The target is an HTH cro/C1-type domain-containing protein: MTSRNLRLFGLHLAWLRKQRGWSQETLSLESGLSRSYLSGIESGKRNLALANICRLAETLAVPTPEMLDFSRHDASQLQVEQSRAPFGNRQRAAIEATVRHMAELTEPELNLVAAVARALAGKGSFRPSLTHATNAAPDAVGDNKD

The starting antibody Fv (heavy chain H: and light chain L:, each numbered sequentially; target residues carry no prefix): VH: QVQLQESGPGLVKPSETLSLTCTVSGFSISDYFLHWVRQAPGKGLEWLGVIFGDGDTLYNTPFTSRLTISVDTSKNQFSLKLSSVTAADTAVYYCARQSGTEIDHWGQGTLVTVSS VL: EIVLTQSPDFQSVTPKEKVTITCRASQSVLKYLHWYQQKPDQSPKLLIKHTSELASGIPSRFSGSGSGTDFTLTINSLEAEDAATYYCQQALKLPYTFGQGTKLEIK

Here is the predicted structure of the unmutated complex.
């Protein structure tokens, strides 16, 4: 059973890799991580250590925080399961606005934001944006081991 | 022997759709990323887009509304469609194969002229 | 959008001389800079990959150097067959972009 965050990270890693025009093999060669390890990460079947997240960020030439900015893929994963969320686009806009300010935060302030987000996620069904997606995209990030 | 060859009409009327096919041999189209690049007469190279092994595409910003790249793995072919063409789309069109981060093989190119 | 600016646009060169072509990127592309050669009426041909690695079958008179934003293609003893247009291309990220080209002619 894969966690939701592992699936979102996997989709995000594939997206970042494709922004470089890279195959999994190219990312493997450039990062020094095995192709099977990367395939497991991208499919959401494998957890990874912070050191490897940082290595991938360096290899992909992206800021380290961007490796964890995988919330943009949330709608693409949930669209099969949730077809009519009335607040999906507004919530996405709010998330994007929040993330734009994070570059201005110190590490303690980022930890506070993370703690608040975790607490709010624990409140359960009051989060209407996750239950009312208005448009679903197909699962475009299936098996991409090539 | 790795080969790529473009084919399609050499003359297209303005406002119509430019349609090209690249036929490849010596490799499986699903194992490589495949690109379209064009070159207006007397000008430099302009990257149009790529199709990835899983069928995803990424297009250069000016072309996102007009460009479609697709693949037919059973025929070992991939194609380009560029809608609403003008004289500015007159160019030699190349298909190309990516290995690693570099393009290691190019087609011979086909001139497409947009003219009334 | 990463812009690549080559210099010079055109150069007329005597055989056996050393030729230097530069490529400047608008932002760092690390090592992900490739060079292509295009002879008249031909397709481009990969010459150098990753800044300095010669592609298969390319004569050793060609070399590449640089990093980050500044890159150089060198032909150490020009041959007549080297008359062509040369393009740099960044492969740091999509969209891939090319320099405007440098045309070499033989005097």

All structures and binding outcomes here are computed predictions, and none comes from an assay.

Problem: A mutant changes H:aspartate 56 to leucine, H:leucine 58 to phenylalanine and L:tyrosine 32 to phenylalanine. H:Asp56 forms a salt bridge with Lys18, H:Leu58 rests against Gln19, and L:Tyr32 touches Trp22 and hydrogen-bonds to Glu30. How does it compare with the start?

Solution: Predicted binding is far weaker, so the start remains the incumbent, the best design so far. No reliable pose emerges, possibly because Lys18 and Glu30 lose polar partners.

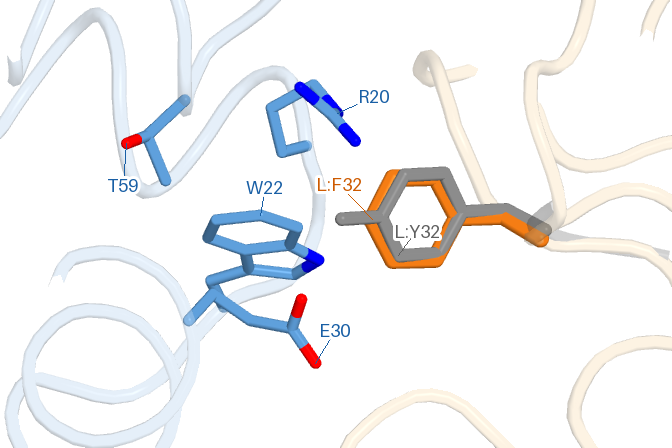
L:tyrosine 32 to phenylalanine near Trp22 and Glu30, overlaid on the earlier pose, with the old side chain gray, the new orange and target residues blue. Here and below, any dashes link polar atoms that lie close in one sampled model; only those that persist from model to model count as bonds in the text.

Problem: H:Asp54 pairs with Lys18, and H:Gln98 hydrogen-bonds to the Gly21 backbone. What follows from changing H:aspartate 54 to lysine and H:glutamine 98 to histidine?

Solution: The mutant comes out far behind in the prediction, its placement uncertain. Repulsion between H:Lys54 and Lys18 is plausible, though the histidine may contribute.

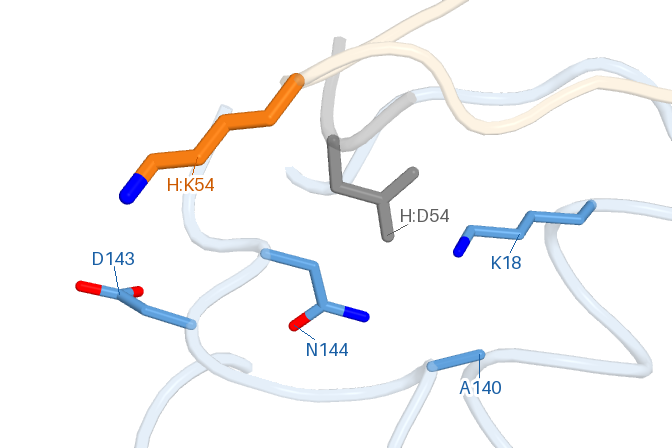
H:aspartate 54 to lysine near Lys18, overlaid on the earlier pose.

Problem: What about H:aspartate 56 to phenylalanine with H:threonine 101 to leucine? The aspartate bridges to Lys18, while the threonine lies against Trp22.

Solution: The pair is expected to hurt. The new contacts are unclear, but a neutral ring cannot replace a salt bridge, which may explain the loss.

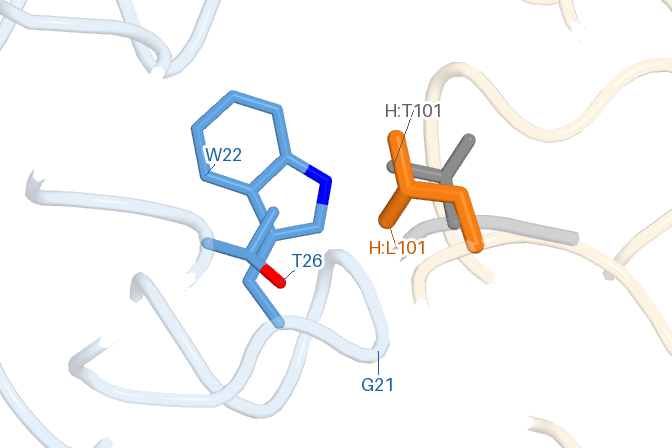
H:threonine 101 to leucine beside Gly21, Trp22 and Thr26.

Problem: H:Phe33 covers Gly21, Trp22 and Ser23, while L:Lys93 grazes Gln19 and Arg20. How do H:phenylalanine 33 to histidine and L:lysine 93 to histidine fare?

Solution: Predicted binding is about unchanged, and the incumbent stays. H:His33 hydrogen-bonds to the Gly21 backbone and still touches Trp22 and Ser23. L:His93 meets Gln19, and H:Phe52 reaches Gly21. These gains may merely offset the cost of burying a more polar ring.

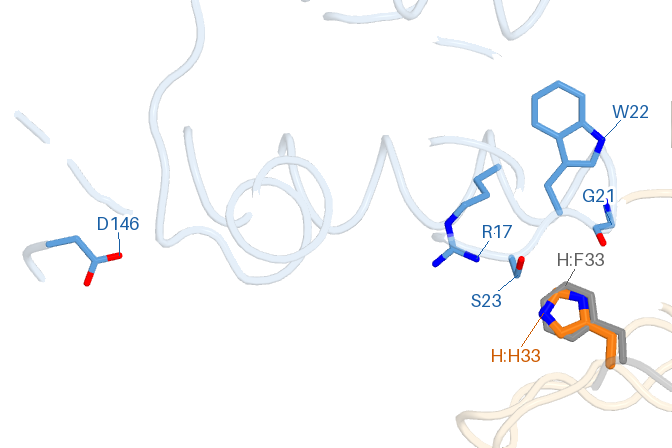
H:phenylalanine 33 to histidine beside Gly21, Trp22 and Ser23.

Problem: H:Phe52 leans on Lys18, and H:Gly100 scarcely reaches Thr26. What happens with H:phenylalanine 52 to aspartate and H:glycine 100 to histidine?

Solution: This mutant comes out ahead in the prediction and becomes the incumbent. In a shifted pose, H:Asp52 forms a salt bridge with Lys18. H:His100 lies against Thr26, Leu29 and Glu30, making a backbone hydrogen bond to Thr26 and a hydrogen bond to Glu30. Either the charge pairing or the wider coverage of this helix could be responsible.

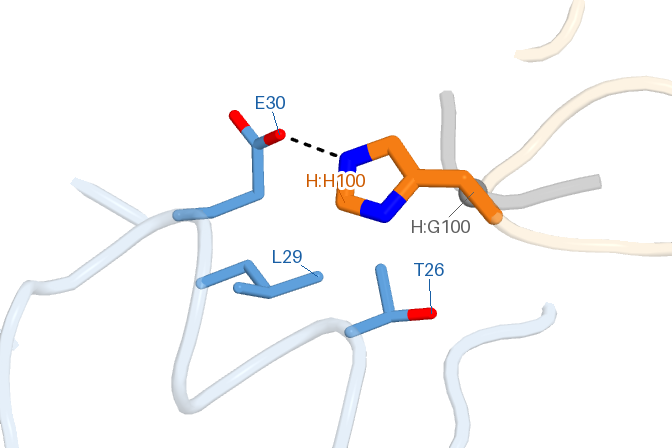
H:glycine 100 to histidine beside Thr26, Leu29 and Glu30.

Problem: H:Phe33 spans Gly21 to Ser23, while H:Asp52 and H:Asp56 pair with Lys18. What is the effect of H:phenylalanine 33 to arginine, H:aspartate 52 to proline and H:aspartate 56 to glutamate?

Solution: The set is computed to be strongly unfavorable and yields no trustworthy pose. Removing an acid and adding a base may suit the Lys18 region poorly, and proline could distort the loop.

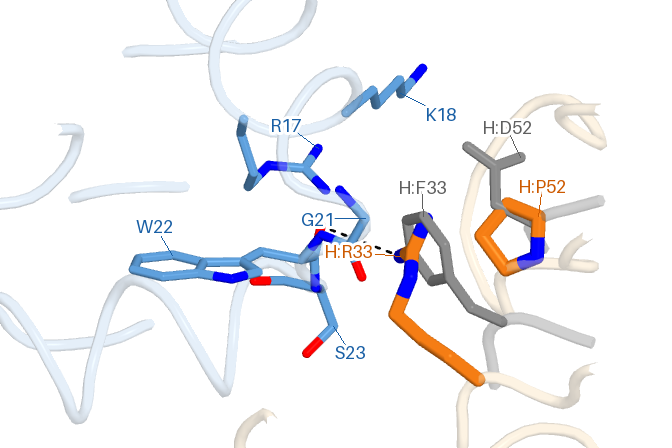
H:phenylalanine 33 to arginine and H:aspartate 52 to proline near Lys18, Gly21 and Trp22.

Problem: Suppose the mutations are H:histidine 100 to glycine and L:lysine 93 to proline. The histidine engages Thr26, Leu29 and Glu30, while the lysine only brushes Gln19 and Arg20. What results?

Solution: Predicted binding is much weaker, with no dependable pose. Losing the histidine's helix contacts is a likely cause, although the mutations are not separated.

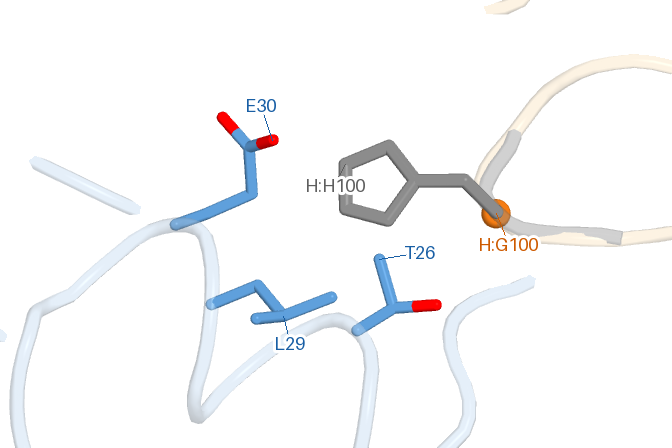
H:histidine 100 to glycine near Thr26, Leu29 and Glu30, overlaid on the earlier pose.

Problem: L:Lys93 skims Gln19 and Arg20, and L:Tyr96 hydrogen-bonds to the Arg20 backbone. Where do L:lysine 93 to phenylalanine and L:tyrosine 96 to phenylalanine leave the design?

Solution: It comes out behind in the prediction. L:Phe93 settles against Arg20, but L:Phe96 hardly reaches that residue. The lost hydroxyl's hydrogen bond probably outweighs the added packing.

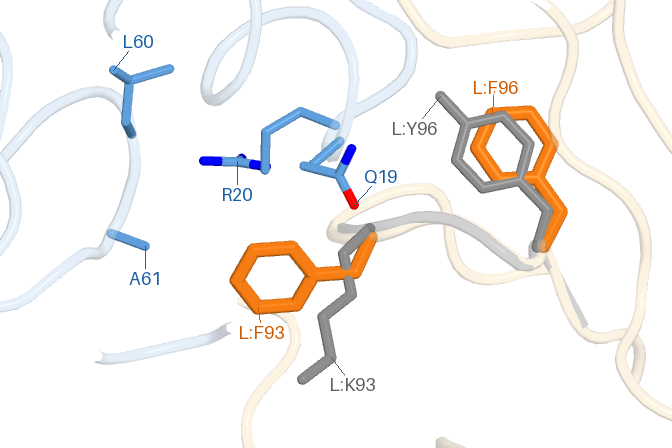
L:lysine 93 to phenylalanine and L:tyrosine 96 to phenylalanine near Gln19 and Arg20, with the old binder overlaid on the new pose.

Problem: H:Phe33 sits over Gly21, Trp22 and Ser23, and L:Leu92 makes a backbone hydrogen bond to Arg20. What comes of H:phenylalanine 33 to leucine and L:leucine 92 to phenylalanine?

Solution: Predicted binding is stronger, and both mutations enter the incumbent. H:Leu33 keeps Gly21 and Ser23 but gives up Trp22. L:Phe92 retains the backbone bond and adds packing against Arg20 and Ala61. Its broad ring may supply the gain, though neither mutation is tested alone.

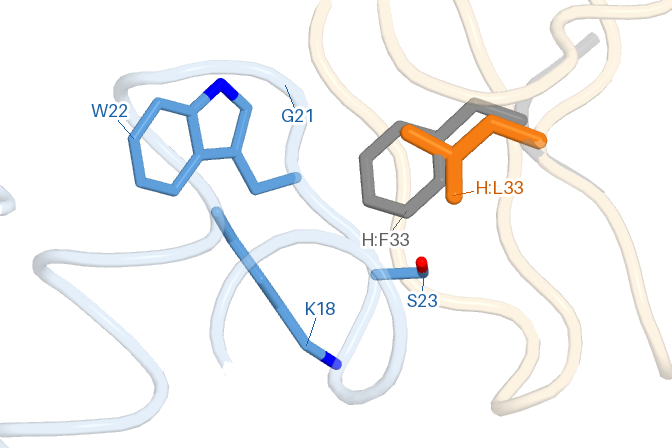
H:phenylalanine 33 to leucine beside Gly21, Trp22 and Ser23.

Problem: H:Asp56 pairs with Lys18, while L:Tyr96 now touches Arg20 and hydrogen-bonds to the Arg20 and Gly21 backbones. How do H:aspartate 56 to phenylalanine and L:tyrosine 96 to phenylalanine perform together?

Solution: They are expected to hurt badly, and the binder cannot be placed with confidence. Each removes a bonding polar group, a plausible reason that also fits the earlier mutants containing them.

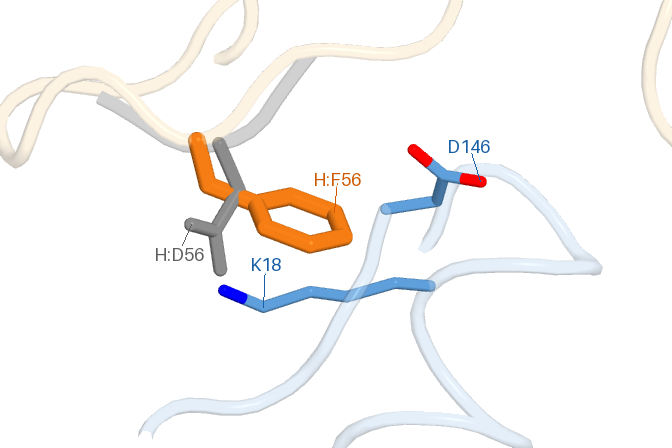
H:aspartate 56 to phenylalanine near Lys18, overlaid on the earlier pose.

Problem: H:Leu58 grazes Gln19, H:His100 holds Thr26, Leu29 and Glu30, and L:Phe92 meets Arg20 and Ala61. What about H:leucine 58 to serine, H:histidine 100 to phenylalanine and L:phenylalanine 92 to glutamine?

Solution: The prediction puts this mutant far behind, without a credible pose. Phenylalanine cannot reproduce histidine's side-chain hydrogen bonding, and the other mutations shed nonpolar surface. Any of these may matter.

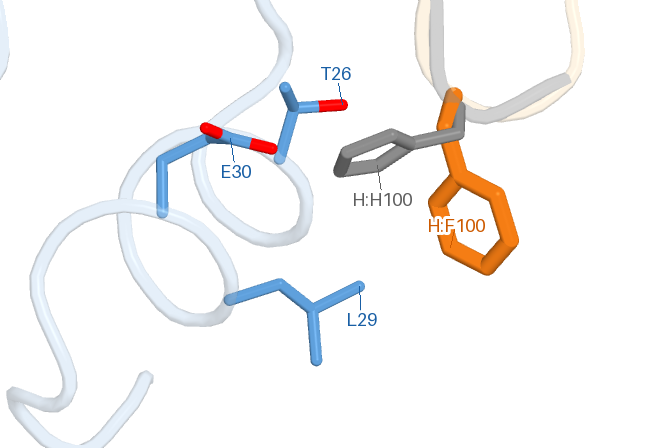
H:histidine 100 to phenylalanine near Thr26, Leu29 and Glu30, overlaid on the earlier pose.

Problem: L:Leu30 just reaches Ala61, and L:Lys93 now lies against Arg20. What do L:leucine 30 to tryptophan and L:lysine 93 to glutamate do?

Solution: The pair is computed to be unfavorable. The pose shifts, with L:Trp30 resting on Ala61 and L:Glu93 only brushing Gln19 and Arg20. Despite its charge, glutamate forms no salt bridge with Arg20, and the lost packing may be the cost.

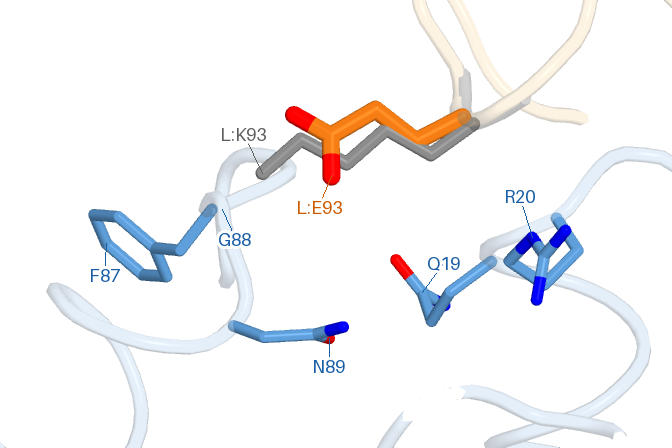
L:lysine 93 to glutamate near Gln19 and Arg20, with the old binder overlaid on the new pose.

Problem: H:Leu33 touches Gly21 and Ser23, H:Asp52 pairs with Lys18, and L:Lys93 contacts Arg20. What follows from H:leucine 33 to asparagine, H:aspartate 52 to phenylalanine and L:lysine 93 to proline?

Solution: The combination is computed to be favorable and becomes the incumbent. H:Asn33 hydrogen-bonds to the Gly21 backbone, H:Phe52 covers Lys18 and Gly21, and L:Pro93 rests on Arg20. H:Asp56 and H:Leu58 gain packing against Lys18, as does L:Phe92 against Trp22. However, L:Phe92 loses its backbone bond to Arg20, and L:Tyr96 its bonds to Arg20 and Gly21. Closer packing and the asparagine's bond apparently outweigh these losses.

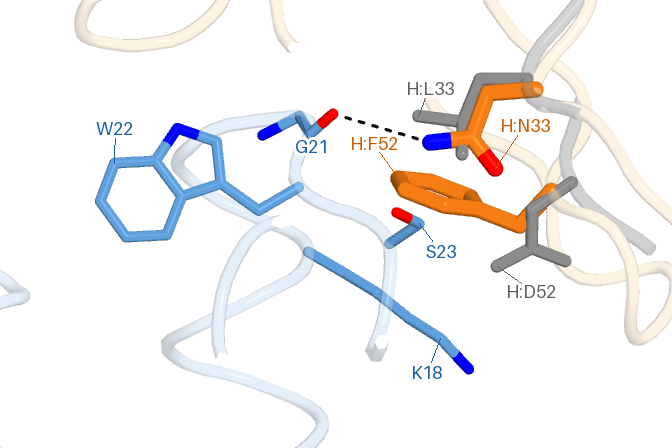
H:leucine 33 to asparagine and H:aspartate 52 to phenylalanine near Lys18, Gly21 and Ser23.

Problem: H:Leu58 contacts Lys18, H:His100 engages Thr26, Leu29 and Glu30, and L:Phe92 touches Arg20, Trp22 and Ala61. How do H:leucine 58 to glycine, H:histidine 100 to glycine and L:phenylalanine 92 to leucine fare?

Solution: Predicted binding is weaker. H:Gly58 makes no lasting contact, H:Gly100 keeps only the backbone bond to Thr26, and L:Leu92 touches only Arg20. L:Pro93 leaves Arg20, although L:Tyr96 gains packing and a hydrogen bond there. The smaller residues probably bury too little surface.

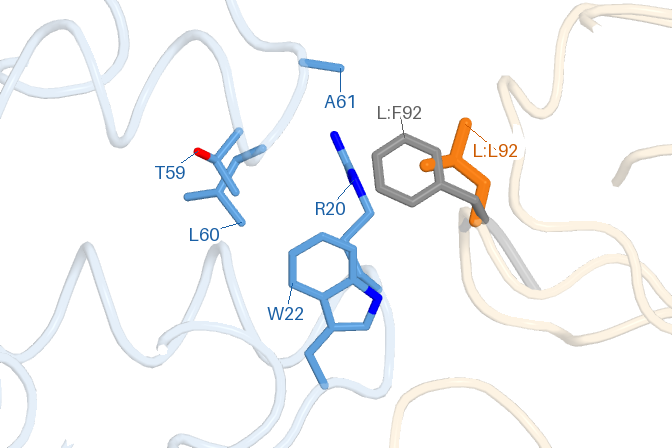
L:phenylalanine 92 to leucine beside Arg20, Trp22 and Ala61.

Problem: H:Asn33 bonds to the Gly21 backbone, and H:Leu58 flanks Lys18. What happens with H:asparagine 33 to threonine and H:leucine 58 to serine?

Solution: Together they are expected to hurt greatly. H:Thr33 only skims Gly21 and Ser23, H:Ser58 has no persistent contact, and H:His100 loses its packing against Glu30. Both replacements may be too short to reach their partners well.

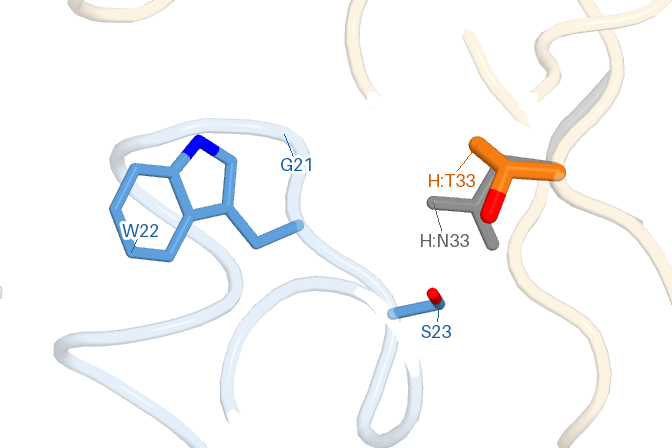
H:asparagine 33 to threonine beside Gly21, Trp22 and Ser23.

Problem: H:Leu58 lies against Lys18, while L:Leu94 touches Gln19 and Gly21 and bonds backbone to backbone with Gln19. What is the effect of H:leucine 58 to arginine and L:leucine 94 to aspartate?

Solution: Predicted binding is far weaker, and the pose is unresolved. Arginine may repel Lys18, and aspartate would likely bury a charge where leucine provides nonpolar contact.

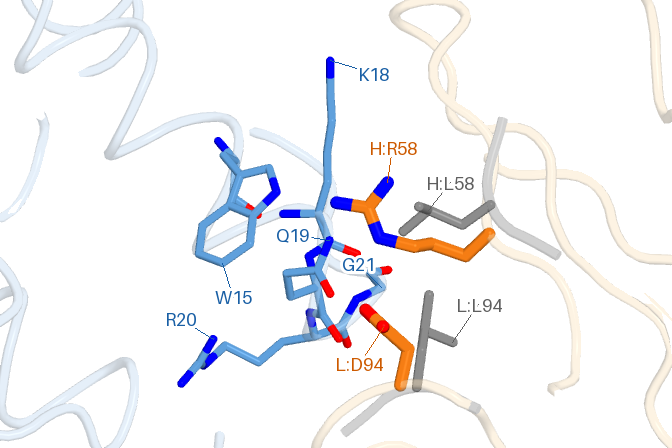
L:leucine 94 to aspartate and H:leucine 58 to arginine near Lys18, Gln19 and Gly21, overlaid on the earlier pose.

Problem: With H:Leu58 on Lys18 and H:His100 on Thr26, Leu29 and Glu30, what comes of H:leucine 58 to lysine and H:histidine 100 to glycine?

Solution: The mutant falls far behind in the prediction. It adopts a different pose, in which H:Lys58 has no stable contact and the H:Gly100 backbone bonds to those of Ser31 and Gly32. Losing packing at both ends of the site may let the binder slip.

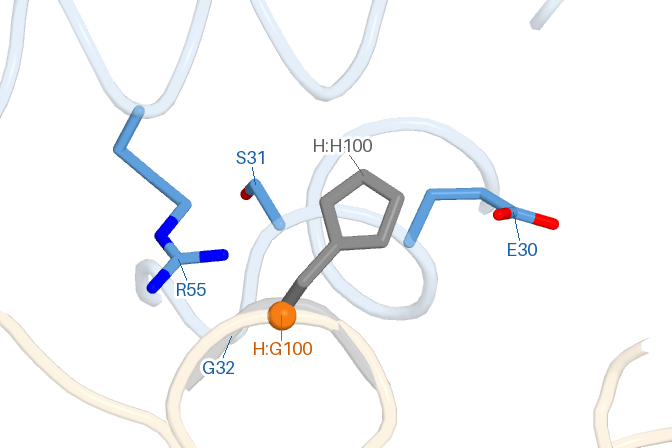
H:histidine 100 to glycine near Glu30, Ser31 and Gly32, with the old binder overlaid on the new pose.

The best design overall carries H:Asn33, H:His100, L:Phe92 and L:Pro93, and its predicted binding is far stronger than the start's: VH: QVQLQESGPGLVKPSETLSLTCTVSGFSISDYNLHWVRQAPGKGLEWLGVIFGDGDTLYNTPFTSRLTISVDTSKNQFSLKLSSVTAADTAVYYCARQSHTEIDHWGQGTLVTVSS VL: EIVLTQSPDFQSVTPKEKVTITCRASQSVLKYLHWYQQKPDQSPKLLIKHTSELASGIPSRFSGSGSGTDFTLTINSLEAEDAATYYCQQAFPLPYTFGQGTKLEIK

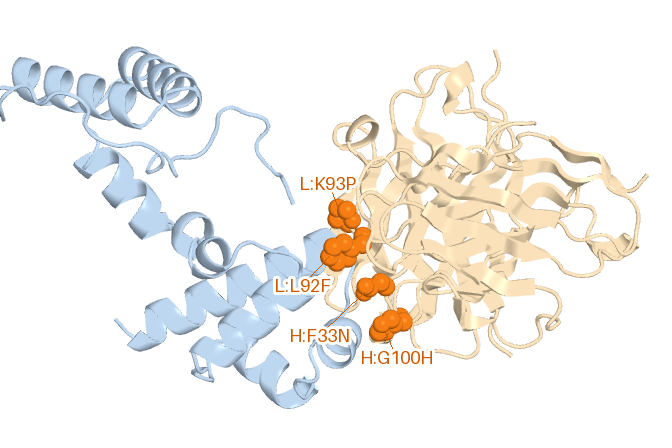
The final complex, with the target pale blue, the binder pale orange and side chains that differ from the start as orange spheres.

The predictions favor a binder that grips the target's Gly21 to Ser23 loop and its flanking helices, an interface modelled with confidence. Lys18 is best met by the acids H:Asp54 and H:Asp56, with nonpolar support from H:Phe52 and H:Leu58, although aspartate is also accommodated at H:52. The Gly21 backbone suits the amides of H:Asn33 and H:Gln98. The stretch from Thr26 to Glu30 favors H:His100, a ring that both packs and hydrogen-bonds, while L:Lys31 and L:Tyr32 also partner Glu30. Around Gln19, Arg20, Trp22 and Ala61, packing comes from L:Phe92, L:Pro93, L:Leu94 and H:Thr101.

The predictions disfavor positive charge near Lys18, replacing H:Asp56 or H:His100, shrinking H:Leu58, putting acids at L:93 or L:94, and removing the hydroxyl of L:Tyr32 or L:Tyr96. Because every mutant combines mutations, these preferences for single positions remain inferences.